The target is endoribonuclease YbeY from Francisella tularensis subsp. holarctica.

Target sequence: MDNLNINFINDDEHPIPSQDLLLKCLQLVADKHHISHAEVNLNIVSNDEIQQINKQFRNKDKPTNIISFEFEKPQGLPDDIANDFLGDIVIAPAVLENEAKEQNKEINDHWQHIFIHGLLHLLGYDHQDDQEAEVMENLEIQLLAQLGIANPYIEQENQNGR

Starting minibinder sequence: SLFDWKILLKVLKEYFSIILEGKKYEKLFEEFEKVGEEAEKAKKEGRIEEAIKLNEEVLKLFKRLIFRKKKAEAELANQ

Predicted starting complex, target first:
């Protein structure tokens, strides 16, 4: 029974990975957190659109790869409705493509990393300090290893102070 | 489930003060109302499985409308 769901909102039909590839990410995150039912909206947008959203919500007037918006259940909604809905993720595919190229990463591997990153944000993880960042990054590394993806936080010269 | 879709409509109208984001929002809102009315009709006519499926669809549209209203409110606050 398929209790995990991604709603793909891609009105301009930007190229993205297969839905199954991204659903595997949701499955791994959900399994790790003992979540049996989860739903996410995935909004696929242009660099200009995500820049506007980034400016509006984070006061940063530049494109970014991903922004996560936790669902806050509004007052007046019955207690038994939308309990599985984690929220909205916004991704700019062109940013991910450029990042993968610059970092010499396979595009699908980079997508799975960034999507897992966004899912963890929807679950309340953050990286505002070094301890939070280490916890979140270690979890990402563990989940990506299950997908056969190398640690994305190891650069060829990470020991040299980047 | 067989919830009354009009409670979603009430939440959209009362929780957010911003009315519209233009043609794309209006089109999504019209679809939301259409599916909600179809769900209500199916429920009244005893088509329970169909009513449940339609309620799932109307809830998905509601979630998209909520996000668009959040964006519209953020834009107005920054003017």
């Amino acid at each position: 029974m398929d209790n995990l769901n991604i709603n793909f909102i891609n009105d301009d039909e930007h190229p993205i990975p297969s839905q199954d590839l991204l659903l595997k990410c949701l499955q791994l995150v959900a399994d790790k957190h003992h979540i049996s039912h989860a739903e996410v909206n995935l909004n696929i947008v242009s660099n200009d659109e995500i820049q506007q959203i980034n400016k509006q919500f984070r006061n940063k007037d530049k494109p970014t790869n991903i922004i996560s918006f936790e669902f806050e259940k509004p007052q007046g909604l019955p207690d038994d409705i939308a309990n599985d809905f984690l929220g909205d993720i916004v991704i700019a595919p062109a940013v991910l493509e450029n990042e993968a190229k610059e970092q010499n990463k396979e595009i699908n591997d980079h997508w799975q990393h960034i999507f897992i990153h966004g899912l963890l944000h929807l679950l309340g993880y953050d990286h505002q300090d070094d301890q939070e960042a280490e916890v979140m990054e270690n979890l990402e590394i563990q989940l990506l290893a299950q997908l056969g993806i190398a640690n994305p936080y190891i650069e060829q010269e990470n020991q040299n102070g980047r | 489930s067989l919830f009354d879709w009009k409670i979603l409509l009430k939440v959209l109208k009362e929780y957010f003060s911003i009315i519209l984001e233009g043609k794309k929002y209006e089109k999504l809102f019209e679809e939301f109302e259409k599916v909600g009315e179809e769900a209500e009709k199916a429920k009244k006519e005893g088509r329970i499985e169909e009513a449940i499926k339609l309620n799932e669809e109307v809830l998905k549209l509601f979630k998209r409308l909520i996000f668009r209203k959040k964006k519209a409110e953020a834009e107005l606050a920054n003017q």

Nothing here was measured in an experiment: structures and binding outcomes are both computational predictions.

## Variant 1

Q: What do K60V and F67V do to the starting binder?

A: The variant comes out far behind in the prediction, with no reliable pose. Binder Lys60 originally meets target Asn7, and binder Phe67 rests on target Phe69, Asp88 and Val90. Valine may be too small to fill in for the ring, though neither mutation is tested alone. The starting design remains the parent, the best so far.

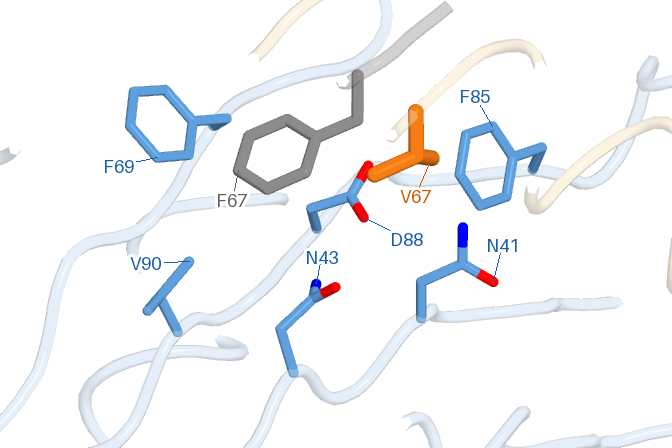
Binder F67V near target Phe69, Asp88 and Val90, with the old side chain gray, the new one orange and target residues blue. Only one of the repeated predictions is pictured each time, with dashes for its possible hydrogen bonds; the description keeps to bonds found in a majority of the models.

## Variant 2

Q: How does the parent respond to F3Y, R64S and E75N?

A: The modelled interface deteriorates sharply. In the parent, Phe3, Arg64 and Glu75 touch target Ile81, Ile9 and Gln56, respectively. Shorter side chains at 64 and 75 may fall short of their partners, but the new pose is too uncertain to tell.

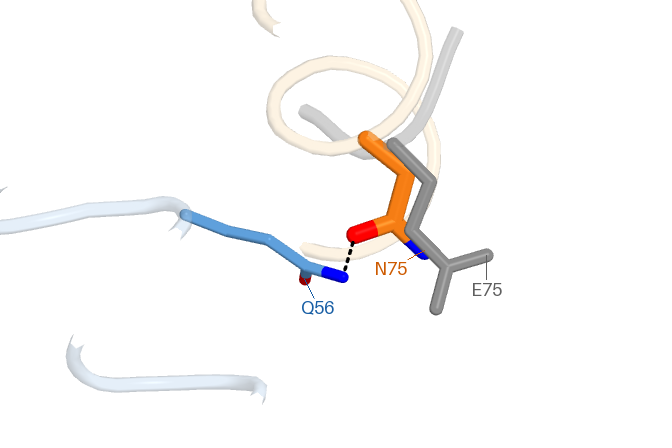
Binder E75N beside target Gln56.

## Variant 3

Q: What follows from F3V, L59V and N78T?

A: This is expected to be a much weaker binder, and it finds no clear placement. Binder Phe3 and Leu59 both lean on target Ile81 in the parent, while binder Asn78 only grazes target Lys55 and Gln56. The smaller valines plausibly leave that isoleucine poorly covered.

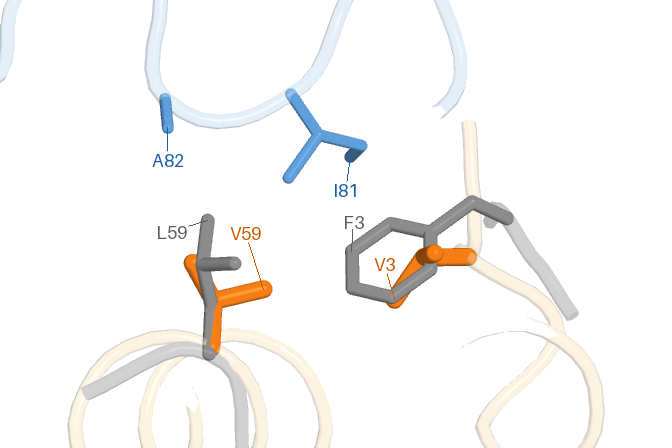
Binder L59V and F3V near target Ile81 and Ala82.

## Variant 4

Q: Where do F3L and R64M leave the design?

A: Far behind the parent in the prediction, without a dependable pose. Leucine and methionine might seem suited to target Ile81 and Ile9, the old partners of these positions, so hydrophobicity alone appears insufficient at one or both.

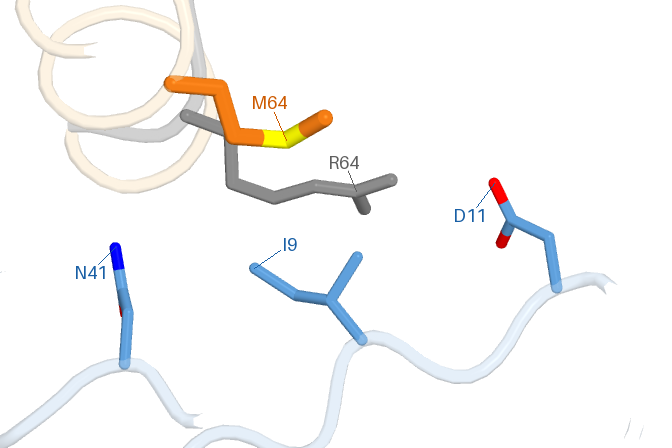
Binder R64M near target Ile9, Asp11 and Asn41.

## Variant 5

Q: What is the effect of Y15F, K60Q and K63Y?

A: The modelled interface deteriorates. Binder Phe15 still meets target Pro74, and binder Gln60 replaces packing on target Asn7 with hydrogen bonds to Asn7 and Glu39. Binder position 63 gives up its salt bridge to target Glu39 as the tyrosine settles against target Phe71, Ala82 and Phe85. The pose shifts, and binder Leu59 leaves target Ile81. No single cause stands out.

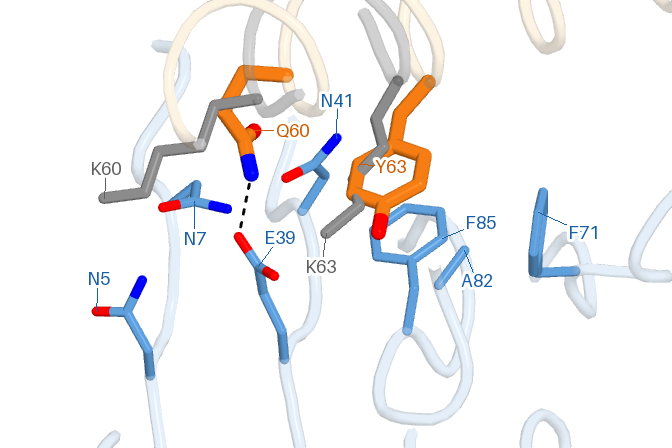
Binder K63Y and K60Q with target Asn7, Glu39, Phe71, Ala82 and Phe85.

## Variant 6

Q: How do K60N and R64Q fare?

A: The variant is expected to be a far weaker binder, and its position on the target is unresolved. Neutral amides replace the long, positive side chains lying on target Asn7 and Ile9, so lost reach or charge could be responsible.

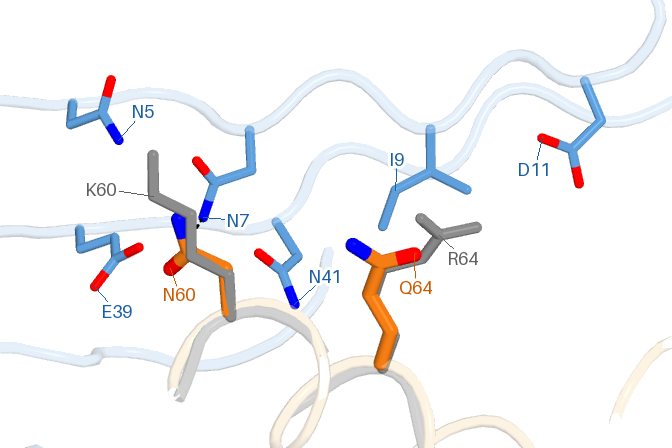
Binder R64Q and K60N near target Asn7, Ile9, Asp11 and Glu39.

## Variant 7

Q: What happens with L8E, K60R and E75S?

A: The prediction puts this variant far behind, with no trustworthy pose. Binder Leu8 brushes target Leu77 in the parent, a greasy neighbor for an incoming glutamate. Arginine keeps the charge beside target Asn7, while serine may not reach target Gln56.

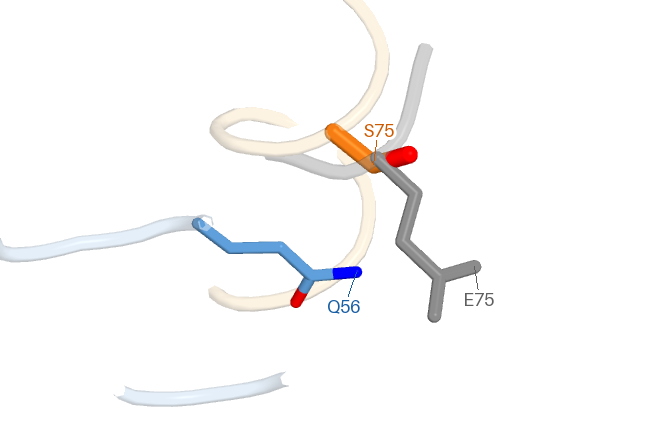
Binder E75S beside target Gln56.

## Variant 8

Q: What do K71F and A72T change?

A: The result is expected to be a weaker binder. Where binder Lys71 touches target Ile53, phenylalanine also covers target Gln56 and Phe57, and binder Thr72 makes a faint new contact with that glutamine. The pose shifts, letting binder Tyr15 hydrogen-bond to target Gln75. These added contacts do not explain the setback.

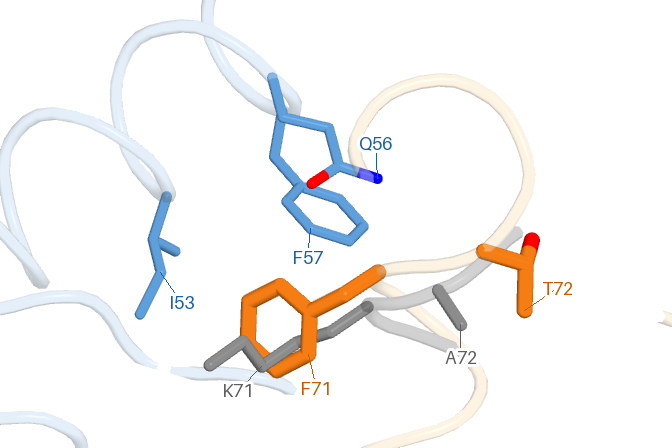
Binder K71F and A72T with target Ile53, Gln56 and Phe57.

## Variant 9

Q: How does K60Y with N78D compare with the parent?

A: The two are about level in the prediction, so the parent stays. Binder Tyr60 keeps the contact with target Asn7. Position 78, formerly just skimming the target, forms salt bridges with target Lys60 and Lys62. That gain may be offset as binder Phe67 trades target Phe69 and Asp88 for Phe57.

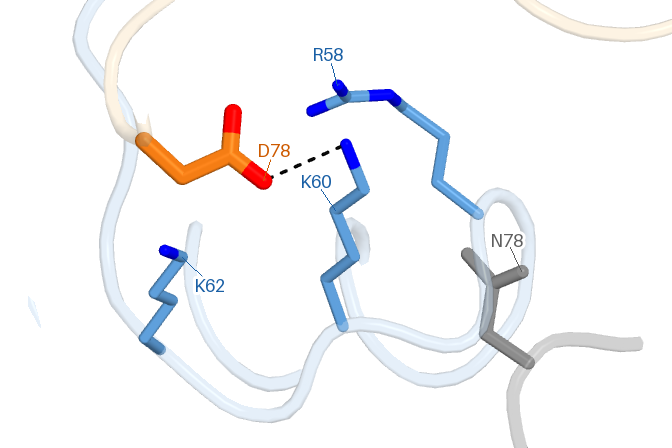
Binder N78D near target Arg58, Lys60 and Lys62, with the old binder overlaid on the new pose.

## Variant 10

Q: What comes of E26R and K70E?

A: The modelled interface deteriorates. Binder position 26 stays clear of the target. Binder Lys70 only brushes target Phe57 and Glu70, whereas its replacement lies on target Phe71 and hydrogen-bonds to the backbone of target Glu72. The pose moves, and binder Phe3 loses target Ile81. A negative charge may sit poorly among these target glutamates.

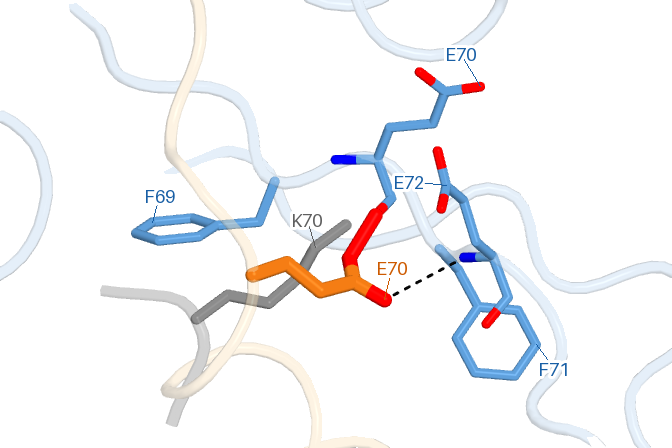
Binder K70E near target Phe69, Glu70, Phe71 and Glu72, with the old binder overlaid on the new pose.

## Variant 11

Q: What is predicted for L59M and N78Q?

A: The variant comes out behind, and its pose is uncertain. Flexible methionine may fit target Ile81 less well than binder Leu59 does, but the mutation at 78, originally near target Lys55 and Gln56, could also contribute.

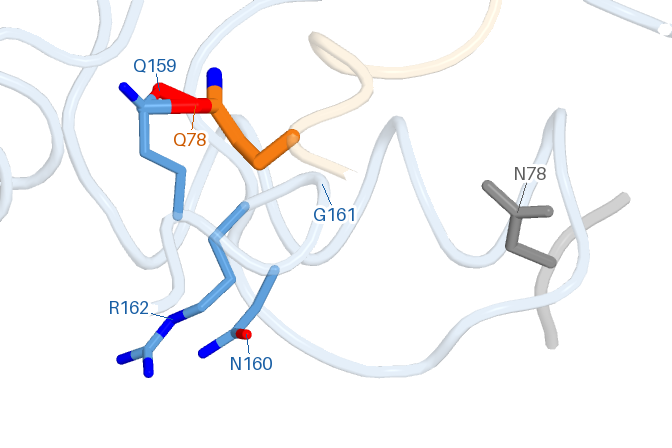
Binder N78Q with target Gln159, Asn160, Gly161 and Arg162, with the old binder overlaid on the new pose.

## Variant 12

Q: How does the design take L8M and K63W?

A: It is expected to be a much weaker binder, with no settled placement. Tryptophan cannot reproduce the salt bridge from binder Lys63 to target Glu39 and may be too bulky beside target Phe85. The effect of L8M, near target Leu77, cannot be separated out.

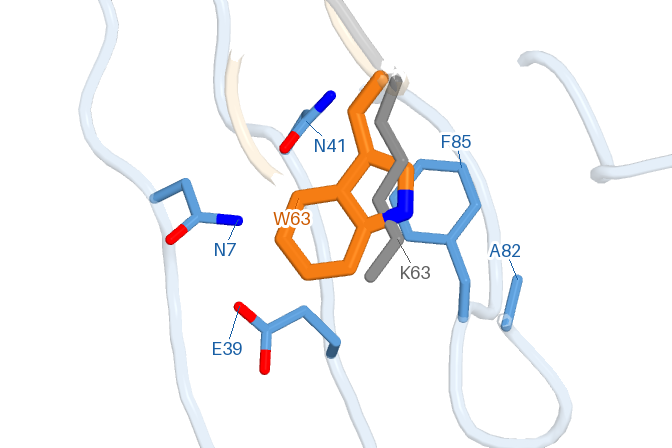
Binder K63W near target Glu39, Ala82 and Phe85.

## Variant 13

Q: What do K60L, K71S and N78S do together?

A: They leave the variant behind in the prediction. In a shifted pose, binder Leu60 scarcely reaches target Asn7, and binder position 71 moves from target Ile53 to Phe69 and Glu70. Binder Ser78 finds target Asn65 and His117, while binder Phe67 loses target Asp88. The new contacts seem not to repay those given up.

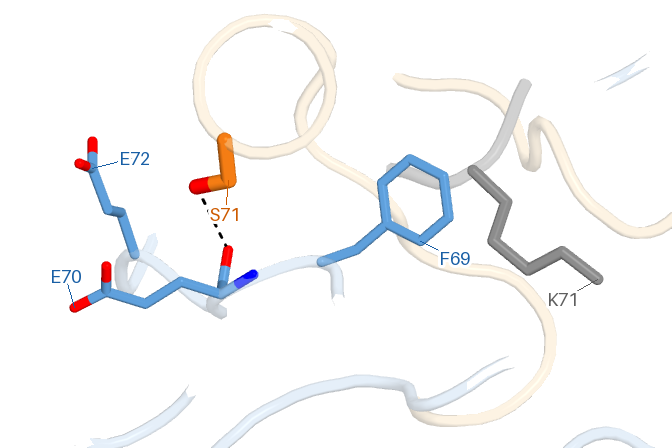
Binder K71S near target Phe69, Glu70 and Glu72, with the old binder overlaid on the new pose.

## Variant 14

Q: What results from V11L, K60N and F67R?

A: The modelled interface deteriorates severely, leaving no credible pose. Arginine brings charge where binder Phe67 covers target Phe69 and Val90, a likely cost despite nearby target Asp88. The other mutations may disturb contacts with target Pro74, Gly76 and Asn7.

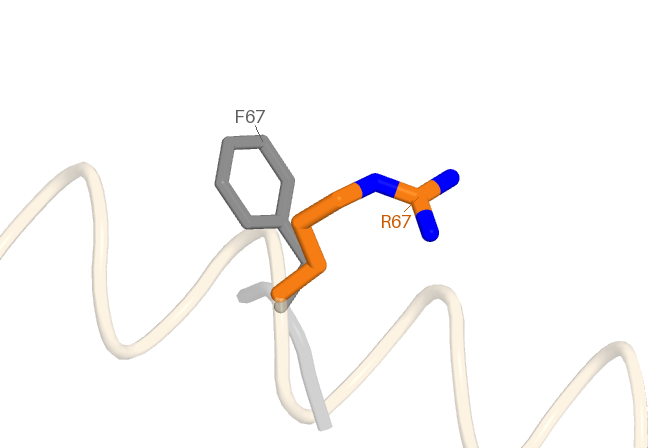
Binder F67R, with the old binder overlaid on the new pose and no target residue near enough to draw.

## Variant 15

Q: How do K63Y and K70R fare?

A: The variant comes out ahead in the prediction and becomes the parent. As the pose shifts, binder Tyr63 exchanges lysine's salt bridge for packing against target Phe71, Ala82 and Phe85, a pocket suited to a ring. Binder Arg70, unlike the loosely engaged lysine, lies on target Phe69 and hydrogen-bonds to the backbone of target Glu70. Tyr63 makes the same contacts in variant 5, which falls behind, so the accompanying mutations appear to matter.

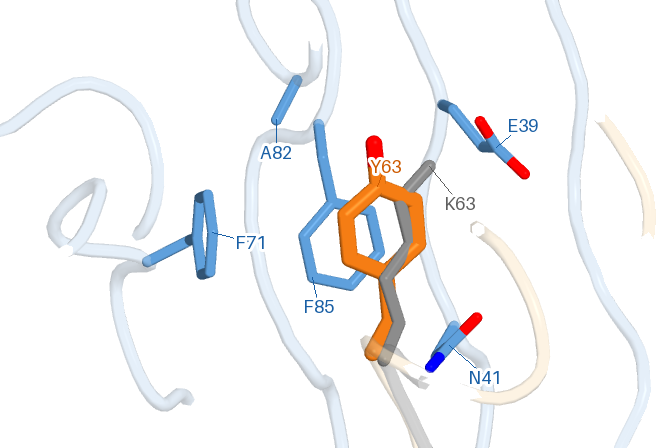
Binder K63Y with target Glu39, Phe71, Ala82 and Phe85.

## Variant 16

Q: What do I7M and R64I do to this parent?

A: The variant is expected to be a weaker binder. Binder Ile7 sits against target Leu77 and Pro78, which methionine only skims. Binder Ile64 keeps the contact with target Ile9, but binder Tyr63 loses target Phe71, and binder Arg70 loses its packing and hydrogen bond. These losses may outweigh the contacts gained elsewhere.

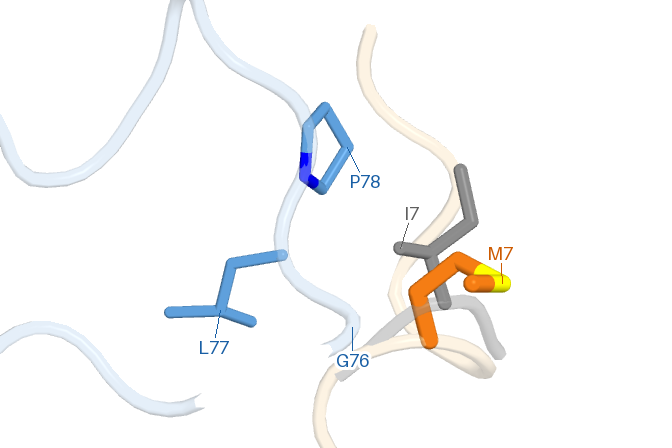
Binder I7M beside target Gly76, Leu77 and Pro78.

## Variant 17

Q: What happens with E14K, E26K and K71L?

A: The modelled interface improves greatly, and all three mutations carry forward. Binder Lys14 gains a glancing contact with target Gln75, while position 26 remains unengaged. Binder Leu71 touches target Ile53 and Phe57, as the parent's lysine does, but plausibly suits them better because it has no charge to bury. The binder's more positive overall charge might also help. The gain comes despite binder Tyr15 and Glu75 losing their contacts.

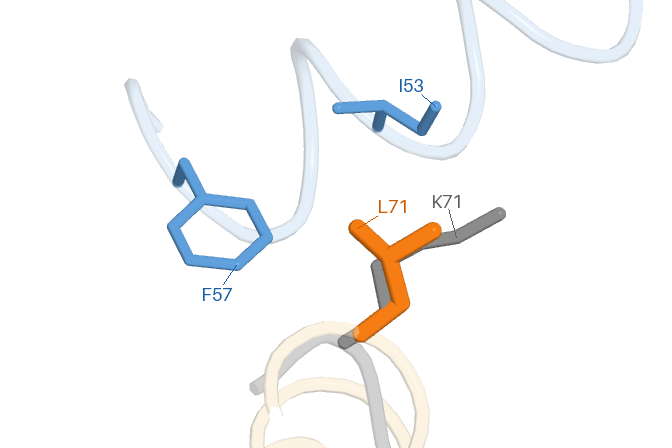
Binder K71L against target Ile53 and Phe57.

## Variant 18

Q: What is the effect of Y15H and E33K?

A: Predicted binding is essentially unchanged, and the parent is kept. Neither old residue has a steady target contact. Binder His15 just reaches target Pro74 and binder Lys33 stays clear, which fits a peripheral role for both.

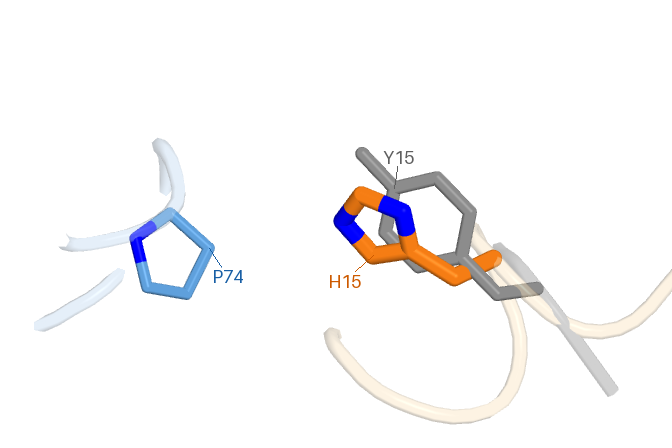
Binder Y15H beside target Pro74.

## Variant 19

Q: Where do I52E and K69V leave the design?

A: It is expected to be a stronger binder, and both mutations are kept. Neither position holds a lasting contact with the target, before or after. Binder Arg70 gains a salt bridge with target Glu72, suggesting an indirect effect, though the contacts do not show how it arises.

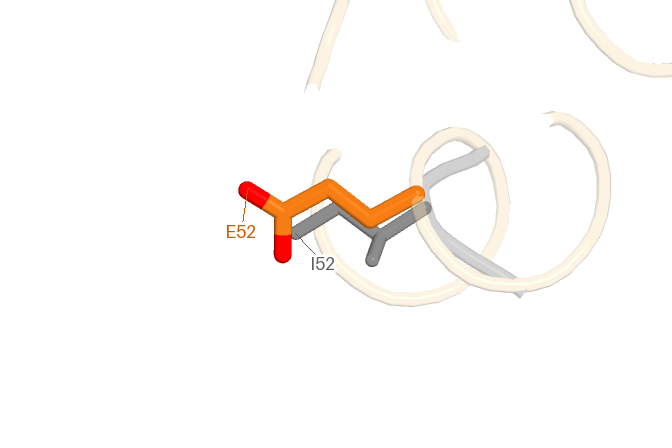
Binder I52E, with no target residue near enough to draw.

## What the predictions favor

Variant 19 is the best design overall, far ahead of the start in the prediction. It carries E14K, E26K, I52E, K63Y, K69V, K70R and K71L, and its interface is modelled with confidence.

Final sequence: SLFDWKILLKVLKKYFSIILEGKKYKKLFEEFEKVGEEAEKAKKEGRIEEAEKLNEEVLKLFYRLIFRVRLAEAELANQ

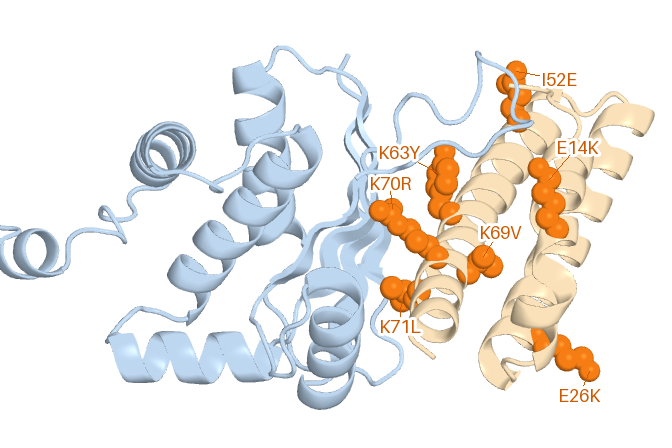
The final complex, with the target pale blue, the binder pale orange and side chains that differ from the start as orange spheres.

Because mutations always come in groups, preferences at single positions are inferences. The binder's third helix carries most of the interface. There the predictions favor aromatic rings at 63, against target Phe71, Ala82 and Phe85, and at 67, against target Phe69, Asp88 and Val90. They favor arginine at 70, reaching the backbone of target Glu70 and the charge of target Glu72. Leucine at 71 suits target Ile53 and Phe57, with binder Ala74 alongside, while the long, positive Lys60 and Arg64 of the binder cover target Asn7 and Ile9.

The target loop from Pro74 to Ile81 is met by hydrophobic side chains: binder Phe3, Ile7, Val11 and Phe62.

The predictions disfavor variants that replace binder Phe3, Arg64 or Phe67, or that put tryptophan at 63, glutamate at 70, or phenylalanine or serine at 71. They favor matching each patch in size and chemistry over simply adding contacts.